Scientist: The target is the ribonuclease P protein component from Bacillota: MFELPRRRMLKRRNDFQRVYRKGRSLANRYFVLYVFESEELAGRVGFAAGKKLGCAVKRNRVKRLLRESYRLHQQELRPGVALLLVGRQAMLDVKCPVVEKAFISLGRKAGIFKKD

The starting nanobody, numbered sequentially along its chain, is: QVQLVESGGGMVQPGGSLRLSCAASGFTVKNANLHWVRRAPGKGPEWVSTIDFDTELEYYADSVKGRFTISRDNAKNTLYLQMNSLKPEDTALYYCAKNPNEDSYGPSGIAYWGQGTQVTVSS

This is the structural model for those sequences.
Amino acid sequence: MFELPRRRMLKRRNDFQRVYRKGRSLANRYFVLYVFESEELAGRVGFAAGKKLGCAVKRNRVKRLLRESYRLHQQELRPGVALLLVGRQAMLDVKCPVVEKAFISLGRKAGIFKKD
Amino acid sequence: QVQLVESGGGMVQPGGSLRLSCAASGFTVKNANLHWVRRAPGKGPEWVSTIDFDTELEYYADSVKGRFTISRDNAKNTLYLQMNSLKPEDTALYYCAKNPNEDSYGPSGIAYWGQGTQVTVSS
Repeated sequence: MFELPRRRMLKRRNDFQRVYRKGRSLANRYFVLYVFESEELAGRVGFAAGKKLGCAVKRNRVKRLLRESYRLHQQELRPGVALLLVGRQAMLDVKCPVVEKAFISLGRKAGIFKKD
Repeated sequence: QVQLVESGGGMVQPGGSLRLSCAASGFTVKNANLHWVRRAPGKGPEWVSTIDFDTELEYYADSVKGRFTISRDNAKNTLYLQMNSLKPEDTALYYCAKNPNEDSYGPSGIAYWGQGTQVTVSS
């Protein structure tokens, strides 16, 4: 239920770019959410953190926080979407509960969750 | 008032190089999500490259990856596109483009365009 297997990841560079280029974006202070309507890529997710966020340890922490927020709520996601989450600078100073709340809030605005 | 003015286009032989510049006014390049988009004769717009201001991720279309480099100089308030190993299929009008604000990302959200600079690759 809470597992996020590797097959669910945006593995190929081409798939990552399709979500990035063709997806719509919404952002909050902490991250950018790209949403791409696609049956081919449905259920796939990617996480990214840019090099200006700092060293690899900081970038990996940012990706881990985003992954954890996604993982805990993945059963709530509607079918037919692929997601890309890209961390912003403010992620460096926050903990998991803040990121999780931000993910739920932004996801509702983006319409990525199942309806009742 | 947002303005984007491209320059540096011209004619070049296959395998050559050009550096395009986009002088920005009415906003700070440091705080903007910026793109290069091109339009070949008789074709629609084709996204080329993006640089995000706060994530610093650089994105490239597969057709230009390894040959083109996007960069910026915050002190000169200017965006650049270094184009190497140019091919005839790179012939196009090249536009500098901007998302409307710091919370809009990606090429689907572009709101401001420059006039374009012509690049022609021909032997």

Colleague: All structures and effects of edits here are inferred from computational predictions, not measured.

Scientist: Is D52E/E56D, in the binder's CDR2, favourable or unfavourable for binding?

Colleague: Neither; it is predicted to be neutral. D52 only grazes the target's Y20 and Y34, whereas the longer E52 hydrogen-bonds to both. D56 still rests against the target's K52 but loses the salt bridge that E56 makes. The starting design remains the parent.

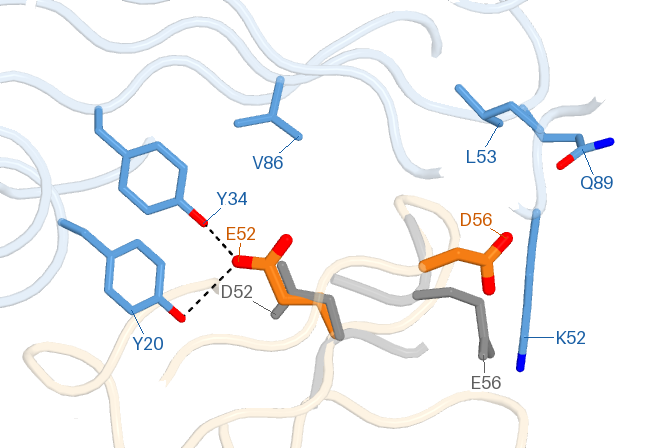
D52E/E56D with target Y20, Y34, K52, L53, V86 and Q89; old side chains are gray, new ones orange and target residues blue. Only one of the repeated predictions is pictured each time, with dashes for its possible hydrogen bonds; the text counts only contacts that most of the models share.

Scientist: If the binder carried D52E alone, would binding get stronger?

Colleague: No, predicted binding stays about the same. The glutamate again reaches the target's Y20 and Y34, but those hydrogen bonds bring no clear benefit in this parent, so the edit is set aside.

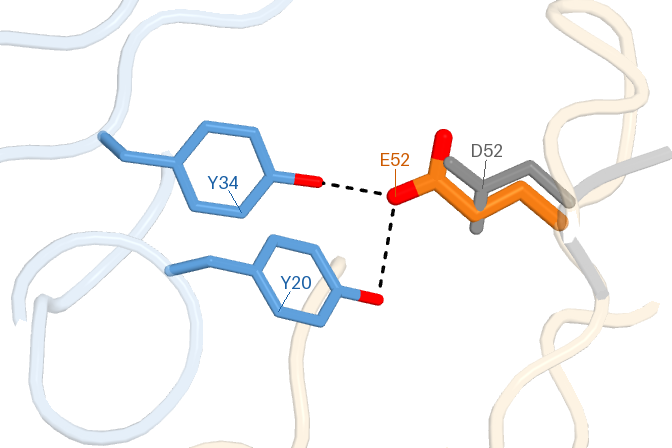
D52E with target Y20 and Y34.

Scientist: Does E58Q favour binding or disfavour it?

Colleague: Neither, the prediction suggests. This CDR2 position has no stable contact with the target as either glutamate or glutamine, which may be why removing its charge matters little here. The parent is unchanged.

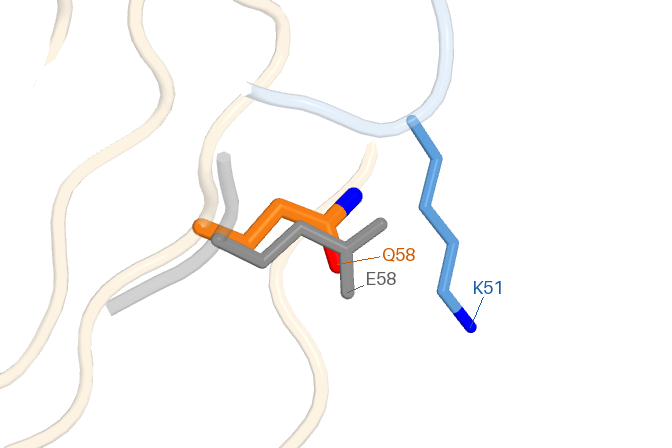
E58Q with target K51.

Scientist: Is L57M/S108T, spanning CDR2 and CDR3, favourable or unfavourable?

Colleague: Favourable, with a large predicted gain, and this mutant becomes the parent. L57 lies against only the target's G50, while M57 spreads over A48, A49, G50 and V86. A flexible, nonpolar side chain plausibly suits that patch of small residues. In CDR3, S108 hydrogen-bonds to the target backbone at R21 and G23; T108 keeps the G23 bond and leans on K22.

Elsewhere, the binder's D54 gains hydrogen bonds to the backbone of target Q89, and its E56 loses the salt bridge to target K52. Since the edits come together, neither can take the credit alone.

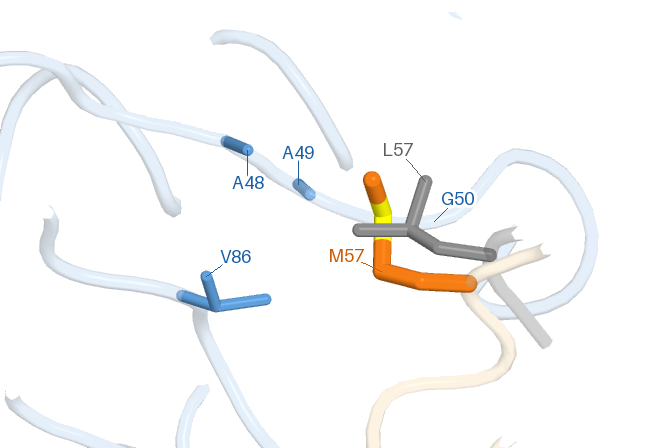
L57M with target A48, A49, G50 and V86.

Scientist: Would T108F make the new parent bind more strongly?

Colleague: No, binding is expected to weaken, so T108 stays. The phenylalanine lies against the target's G23 and R24, giving up threonine's K22 contact and its hydrogen bond to the G23 backbone. The binder's D54 also loses a bond to target Q89. The ring apparently cannot make up for the missing hydroxyl.

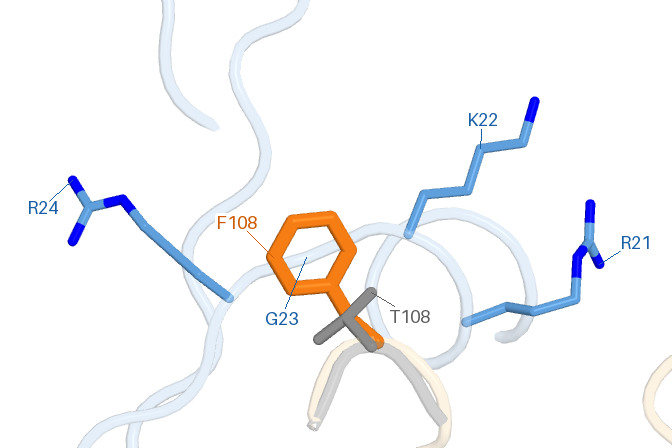
T108F with target R21, K22, G23 and R24.

Scientist: Does T50F, in CDR2, favour or disfavour binding?

Colleague: It strongly disfavours predicted binding and is dropped. In this parent T50 hydrogen-bonds to the target's Y20, whereas F50 merely brushes Y34. The binder's W47, D54 and T55 lose contacts with target Q17, Q89 and V86, respectively, although its E56 and D62 gain polar contacts. Such scattered changes suggest that the ring is too bulky and shifts the binder.

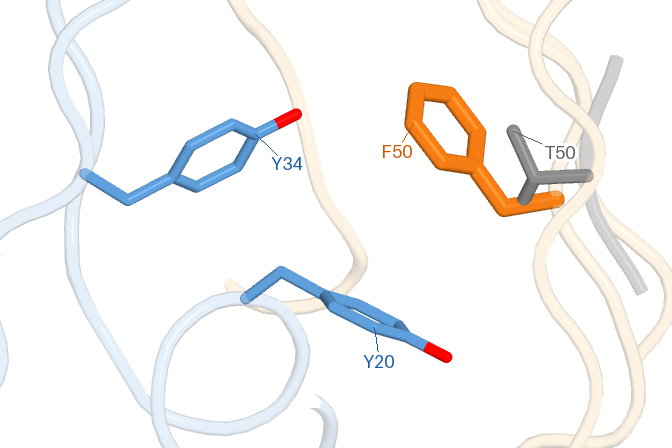
T50F with target Y20 and Y34.

Scientist: On the current parent, is D52E favourable or unfavourable?

Colleague: Favourable in the prediction, and it is carried forward. D52 only skims the target's Y34, while the extra methylene lets E52 hydrogen-bond to Y20 and Y34. The same bonds bring no gain in the starting design, so their value seems to depend on L57M/S108T. The contacts don't show why.

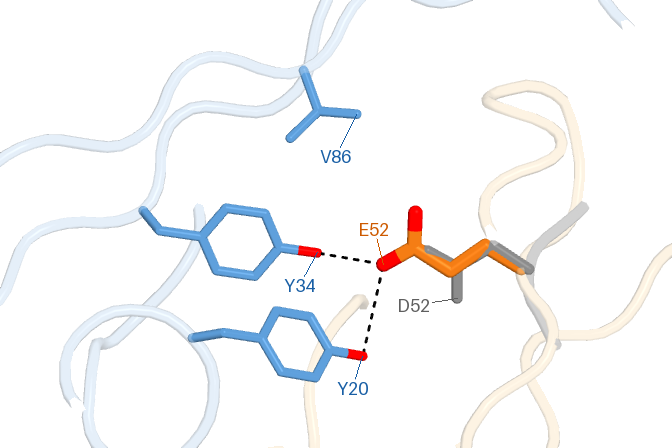
D52E with target Y20, Y34 and V86.

Scientist: If the binder carried T50Y/D54Y, would it bind more tightly?

Colleague: No, predicted binding is far weaker, and the parent stays. There, T50 hydrogen-bonds to target Y20, and D54 forms a salt bridge with target R88 and a backbone bond with Q89. The mutant cannot be placed reliably on the target, so its contacts are unknown. Crowding at binder position 50 would fit the T50F result, but D54Y may contribute too.

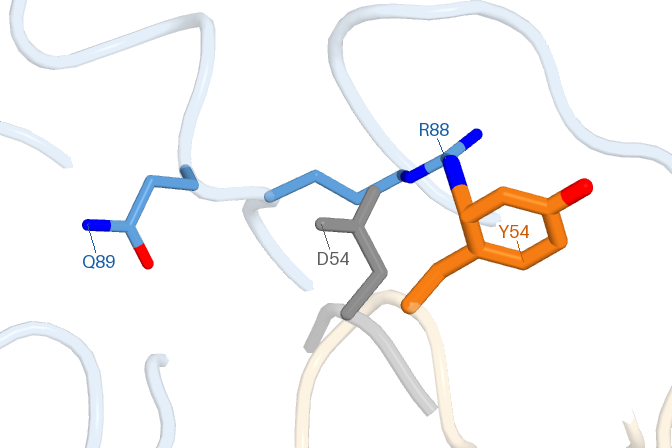
D54Y with target R88 and Q89.

Scientist: Does T50V favour binding or disfavour it?

Colleague: It favours modelled binding, and this mutant is the new parent. Valine is about threonine's size and replaces the hydrogen bond to target Y20 with nonpolar packing, so a compact hydrophobic group seems to suit that ring. Target Q17 now meets the binder's Y59 and D62 in place of W47, while the binder's E52 and Y105 lose their contacts with target Y34.

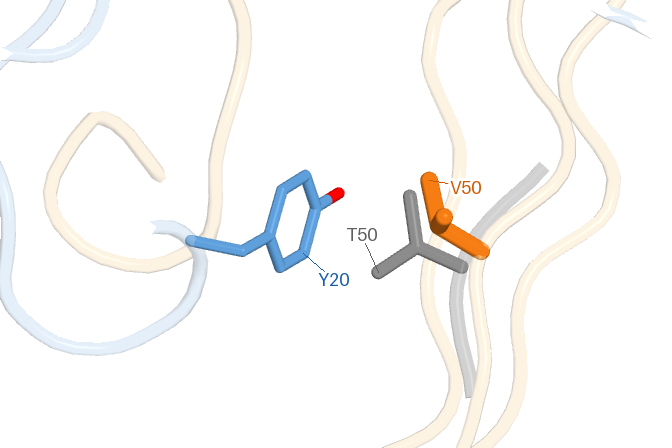
T50V with target Y20.

Scientist: Is E52W favourable or unfavourable?

Colleague: Very unfavourable, as predicted binding falls sharply. E52 hydrogen-bonds to the target's Y20, and tryptophan replaces its carboxylate with a large ring system. Poor fit is a reasonable guess, but there is no trustworthy bound arrangement to inspect. E52 is kept.

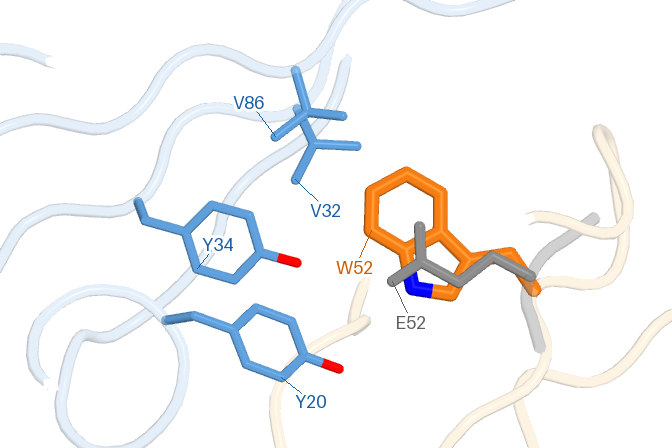
E52W with target Y20, V32, Y34 and V86.

Scientist: Would binding get stronger with E56M?

Colleague: No, it is expected to stay about the same, and the parent stands. E56 now lies along the target's K52 and L53 without a salt bridge. Methionine preserves that packing and also reaches Q89, so the charge seems dispensable. The binder's D54 gains a hydrogen bond to target Q89, while its V50 loses contact with target Y20.

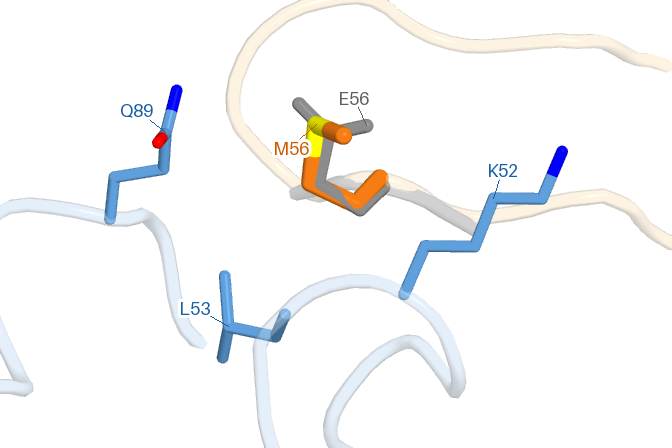
E56M with target K52, L53 and Q89.

Scientist: Does D54M, also in CDR2, help binding or hurt it?

Colleague: Neither, going by the prediction, so D54 stays. Methionine gives up the salt bridge with target R88 but packs against R88 and Q89. It also retains the backbone-to-backbone hydrogen bond with Q89, which needs no particular side chain and may help explain the tolerance.

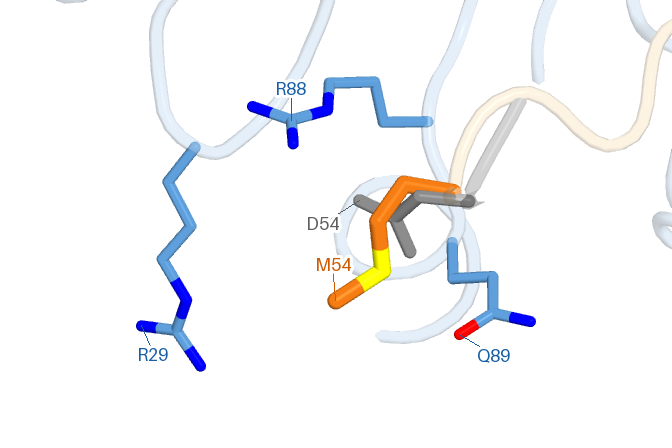
D54M with target R29, R88 and Q89.

Scientist: Is D54Q/E56Q favourable or unfavourable?

Colleague: Neither; the computed effect looks neutral, and the parent is retained. The salt bridge to target R88 goes, but Q54 keeps the R88 packing and the Q89 backbone bond, and Q56 still lies along target K52 and L53. The binder's Y105 regains target Y34. Even beside these basic residues, neither negative charge appears necessary.

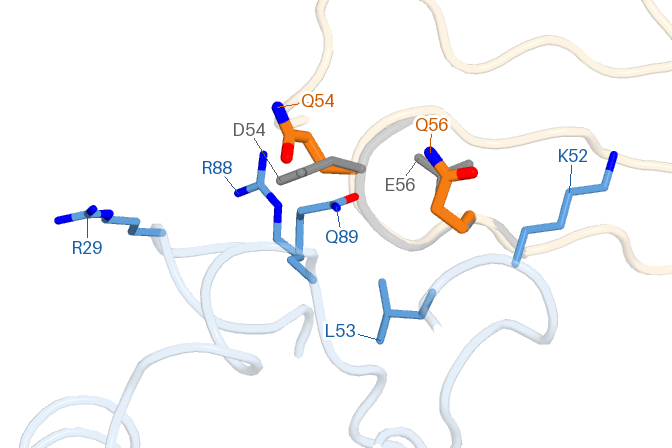
D54Q/E56Q with target R29, K52, L53, R88 and Q89.

Scientist: If the binder carried T108D, would binding strengthen?

Colleague: No, it is predicted to weaken greatly, so the edit is dropped. Aspartate hardly reaches the target's G23, losing threonine's backbone hydrogen bond there and its K22 packing. Contacts with target L53 and Q17 also go, despite gains at Y34 and Q89. Like phenylalanine, aspartate lacks the hydroxyl donor of serine and threonine, which may be what this stretch of backbone needs.

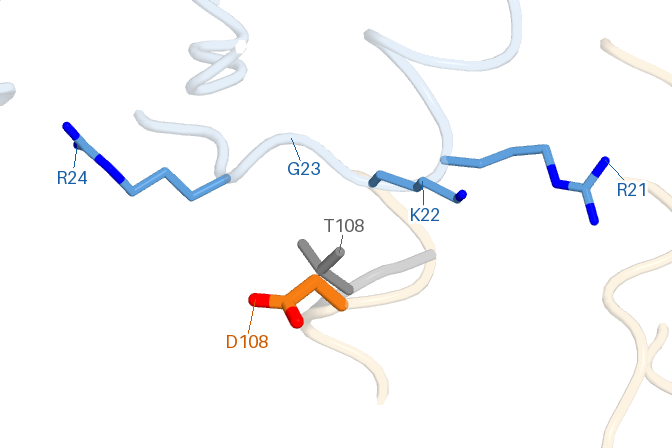
T108D with target R21, K22, G23 and R24.

Scientist: Does E52N favour or disfavour binding?

Colleague: It disfavours it heavily in the prediction, and E52 stays. Asparagine loses the hydrogen bond to target Y20 and finds no lasting partner, probably because it is too short. The binder's D54, E56 and Y59 also lose contacts with target Q89, L53 and Q17. A new salt bridge from binder D62 to target R13 does not appear to compensate.

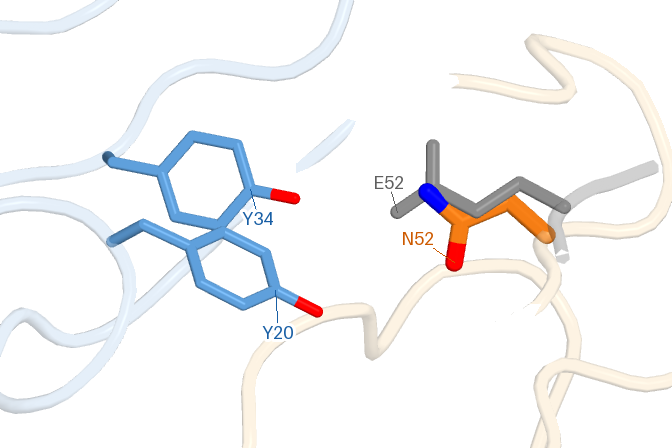
E52N with target Y20 and Y34.

Scientist: Is E56D on its own favourable or unfavourable?

Colleague: Unfavourable, with a large predicted loss, so it is not kept. D56 still touches the target's K52 and hydrogen-bonds to Q89, but no longer reaches L53. The binder's Y59 and D62 also let go of target Q17. Since methionine and glutamine are tolerated, length seems to matter more than charge. That applies to this parent, as D52E/E56D is neutral in the starting design.

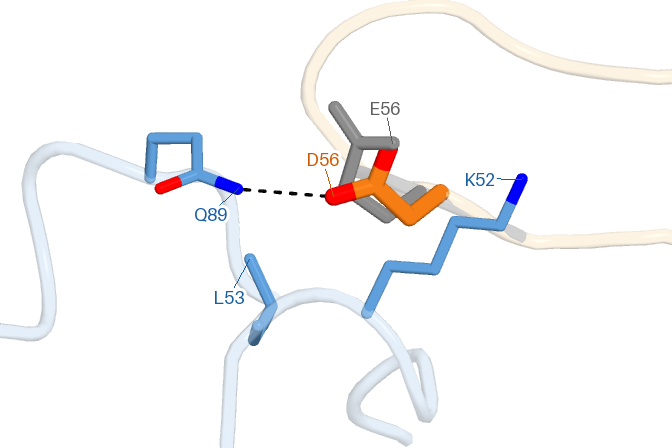
E56D with target K52, L53 and Q89.

Scientist: Would E58D make binding stronger?

Colleague: No, modelled binding weakens, and E58 remains. In this parent it forms a salt bridge with the target's K52, which the shorter aspartate apparently cannot reach. The starting design lacks that bridge, which may explain why E58Q makes little difference there.

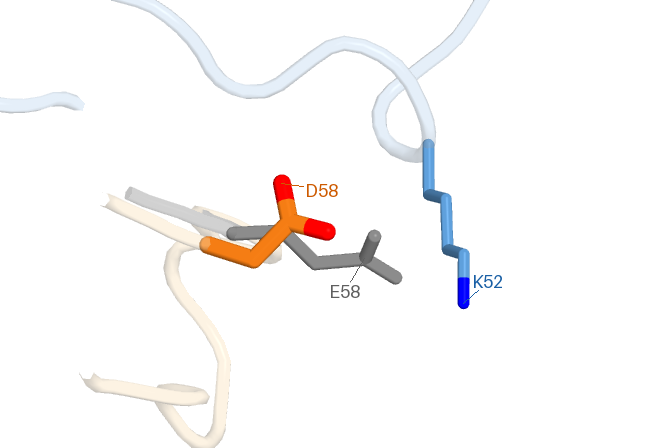
E58D with target K52.

Scientist: Does D103A, in CDR3, favour binding or disfavour it?

Colleague: It disfavours predicted binding and is not carried forward. Alanine loses the salt bridge to the target's R88 and only grazes A27. The binder's Y105 also stops packing against R88, though it regains target Y34. D103 may hold the arginine in place for Y105, which would explain why its charge seems more valuable than that of the binder's D54.

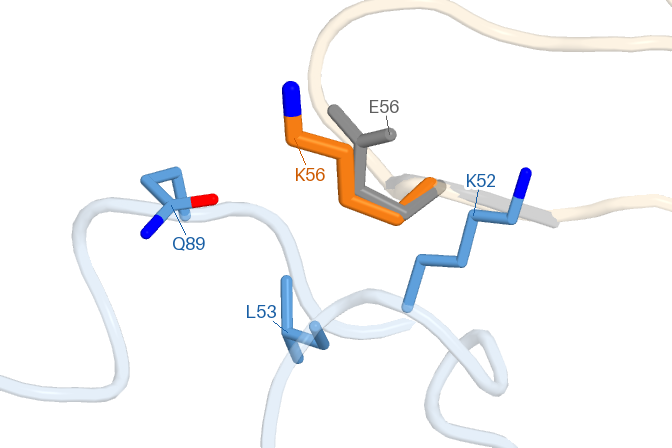
E56K with target K52, L53 and Q89.



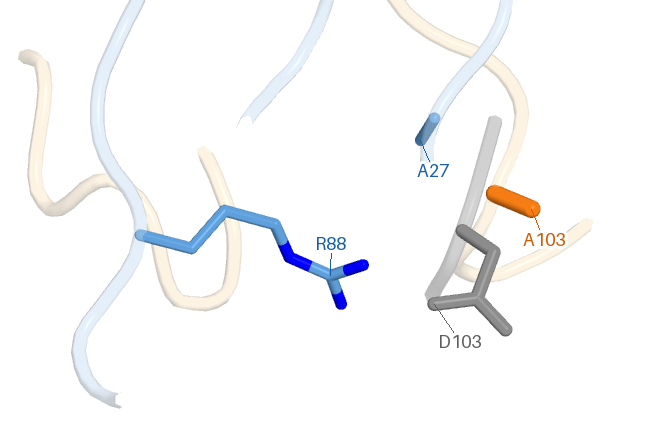
D103A with target A27 and R88.

Scientist: And E56K, which comes just before D103A on the same parent: is it favourable or unfavourable?

Colleague: Neither; it is predicted to be neutral, so E56 stays. Lysine lies along the target's K52 and L53 just as glutamate does, and binder D62 gains a salt bridge to target R13. Even a reversed charge seems acceptable on a long side chain.

Scientist: Which design comes out best overall?

Colleague: The T50V/D52E/L57M/S108T mutant, which has a confidently modelled interface and is predicted to bind far better than the start: QVQLVESGGGMVQPGGSLRLSCAASGFTVKNANLHWVRRAPGKGPEWVSVIEFDTEMEYYADSVKGRFTISRDNAKNTLYLQMNSLKPEDTALYYCAKNPNEDSYGPTGIAYWGQGTQVTVSS

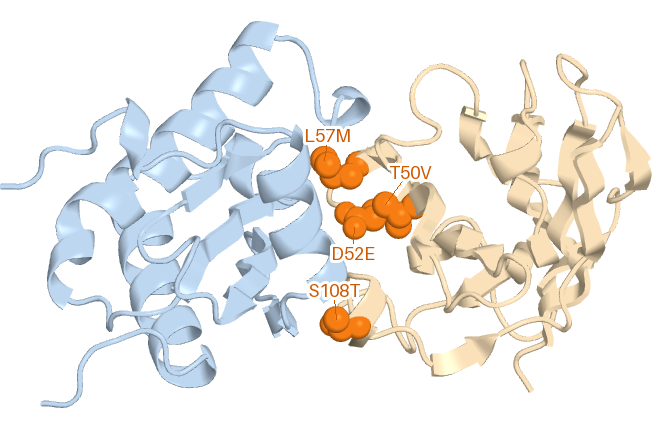
The whole final complex, with the target pale blue, the binder pale orange and side chains that differ from the start as orange spheres.

Scientist: What does this target want from a binder?

Colleague: The predictions favour a compact valine at binder position 50 and a glutamate at 52, both engaging target Y20. They favour M57 over the target's A48, G50 and V86, together with T108 bonding to its G23 backbone. The binder's E58 and D103 supply useful salt bridges to target K52 and R88. Its W47, Y59 and P107 also surround target Y20, and its Y105 covers target A27, V32 and R88, though no edit tests those four.

Binder position 54 tolerates methionine or glutamine, and 56 accepts long side chains of any charge. The predictions argue against aromatic rings at 50, 52 and 108, aspartate at 108, removing the acid at 103, and shortening 52, 56 or 58 in the final design.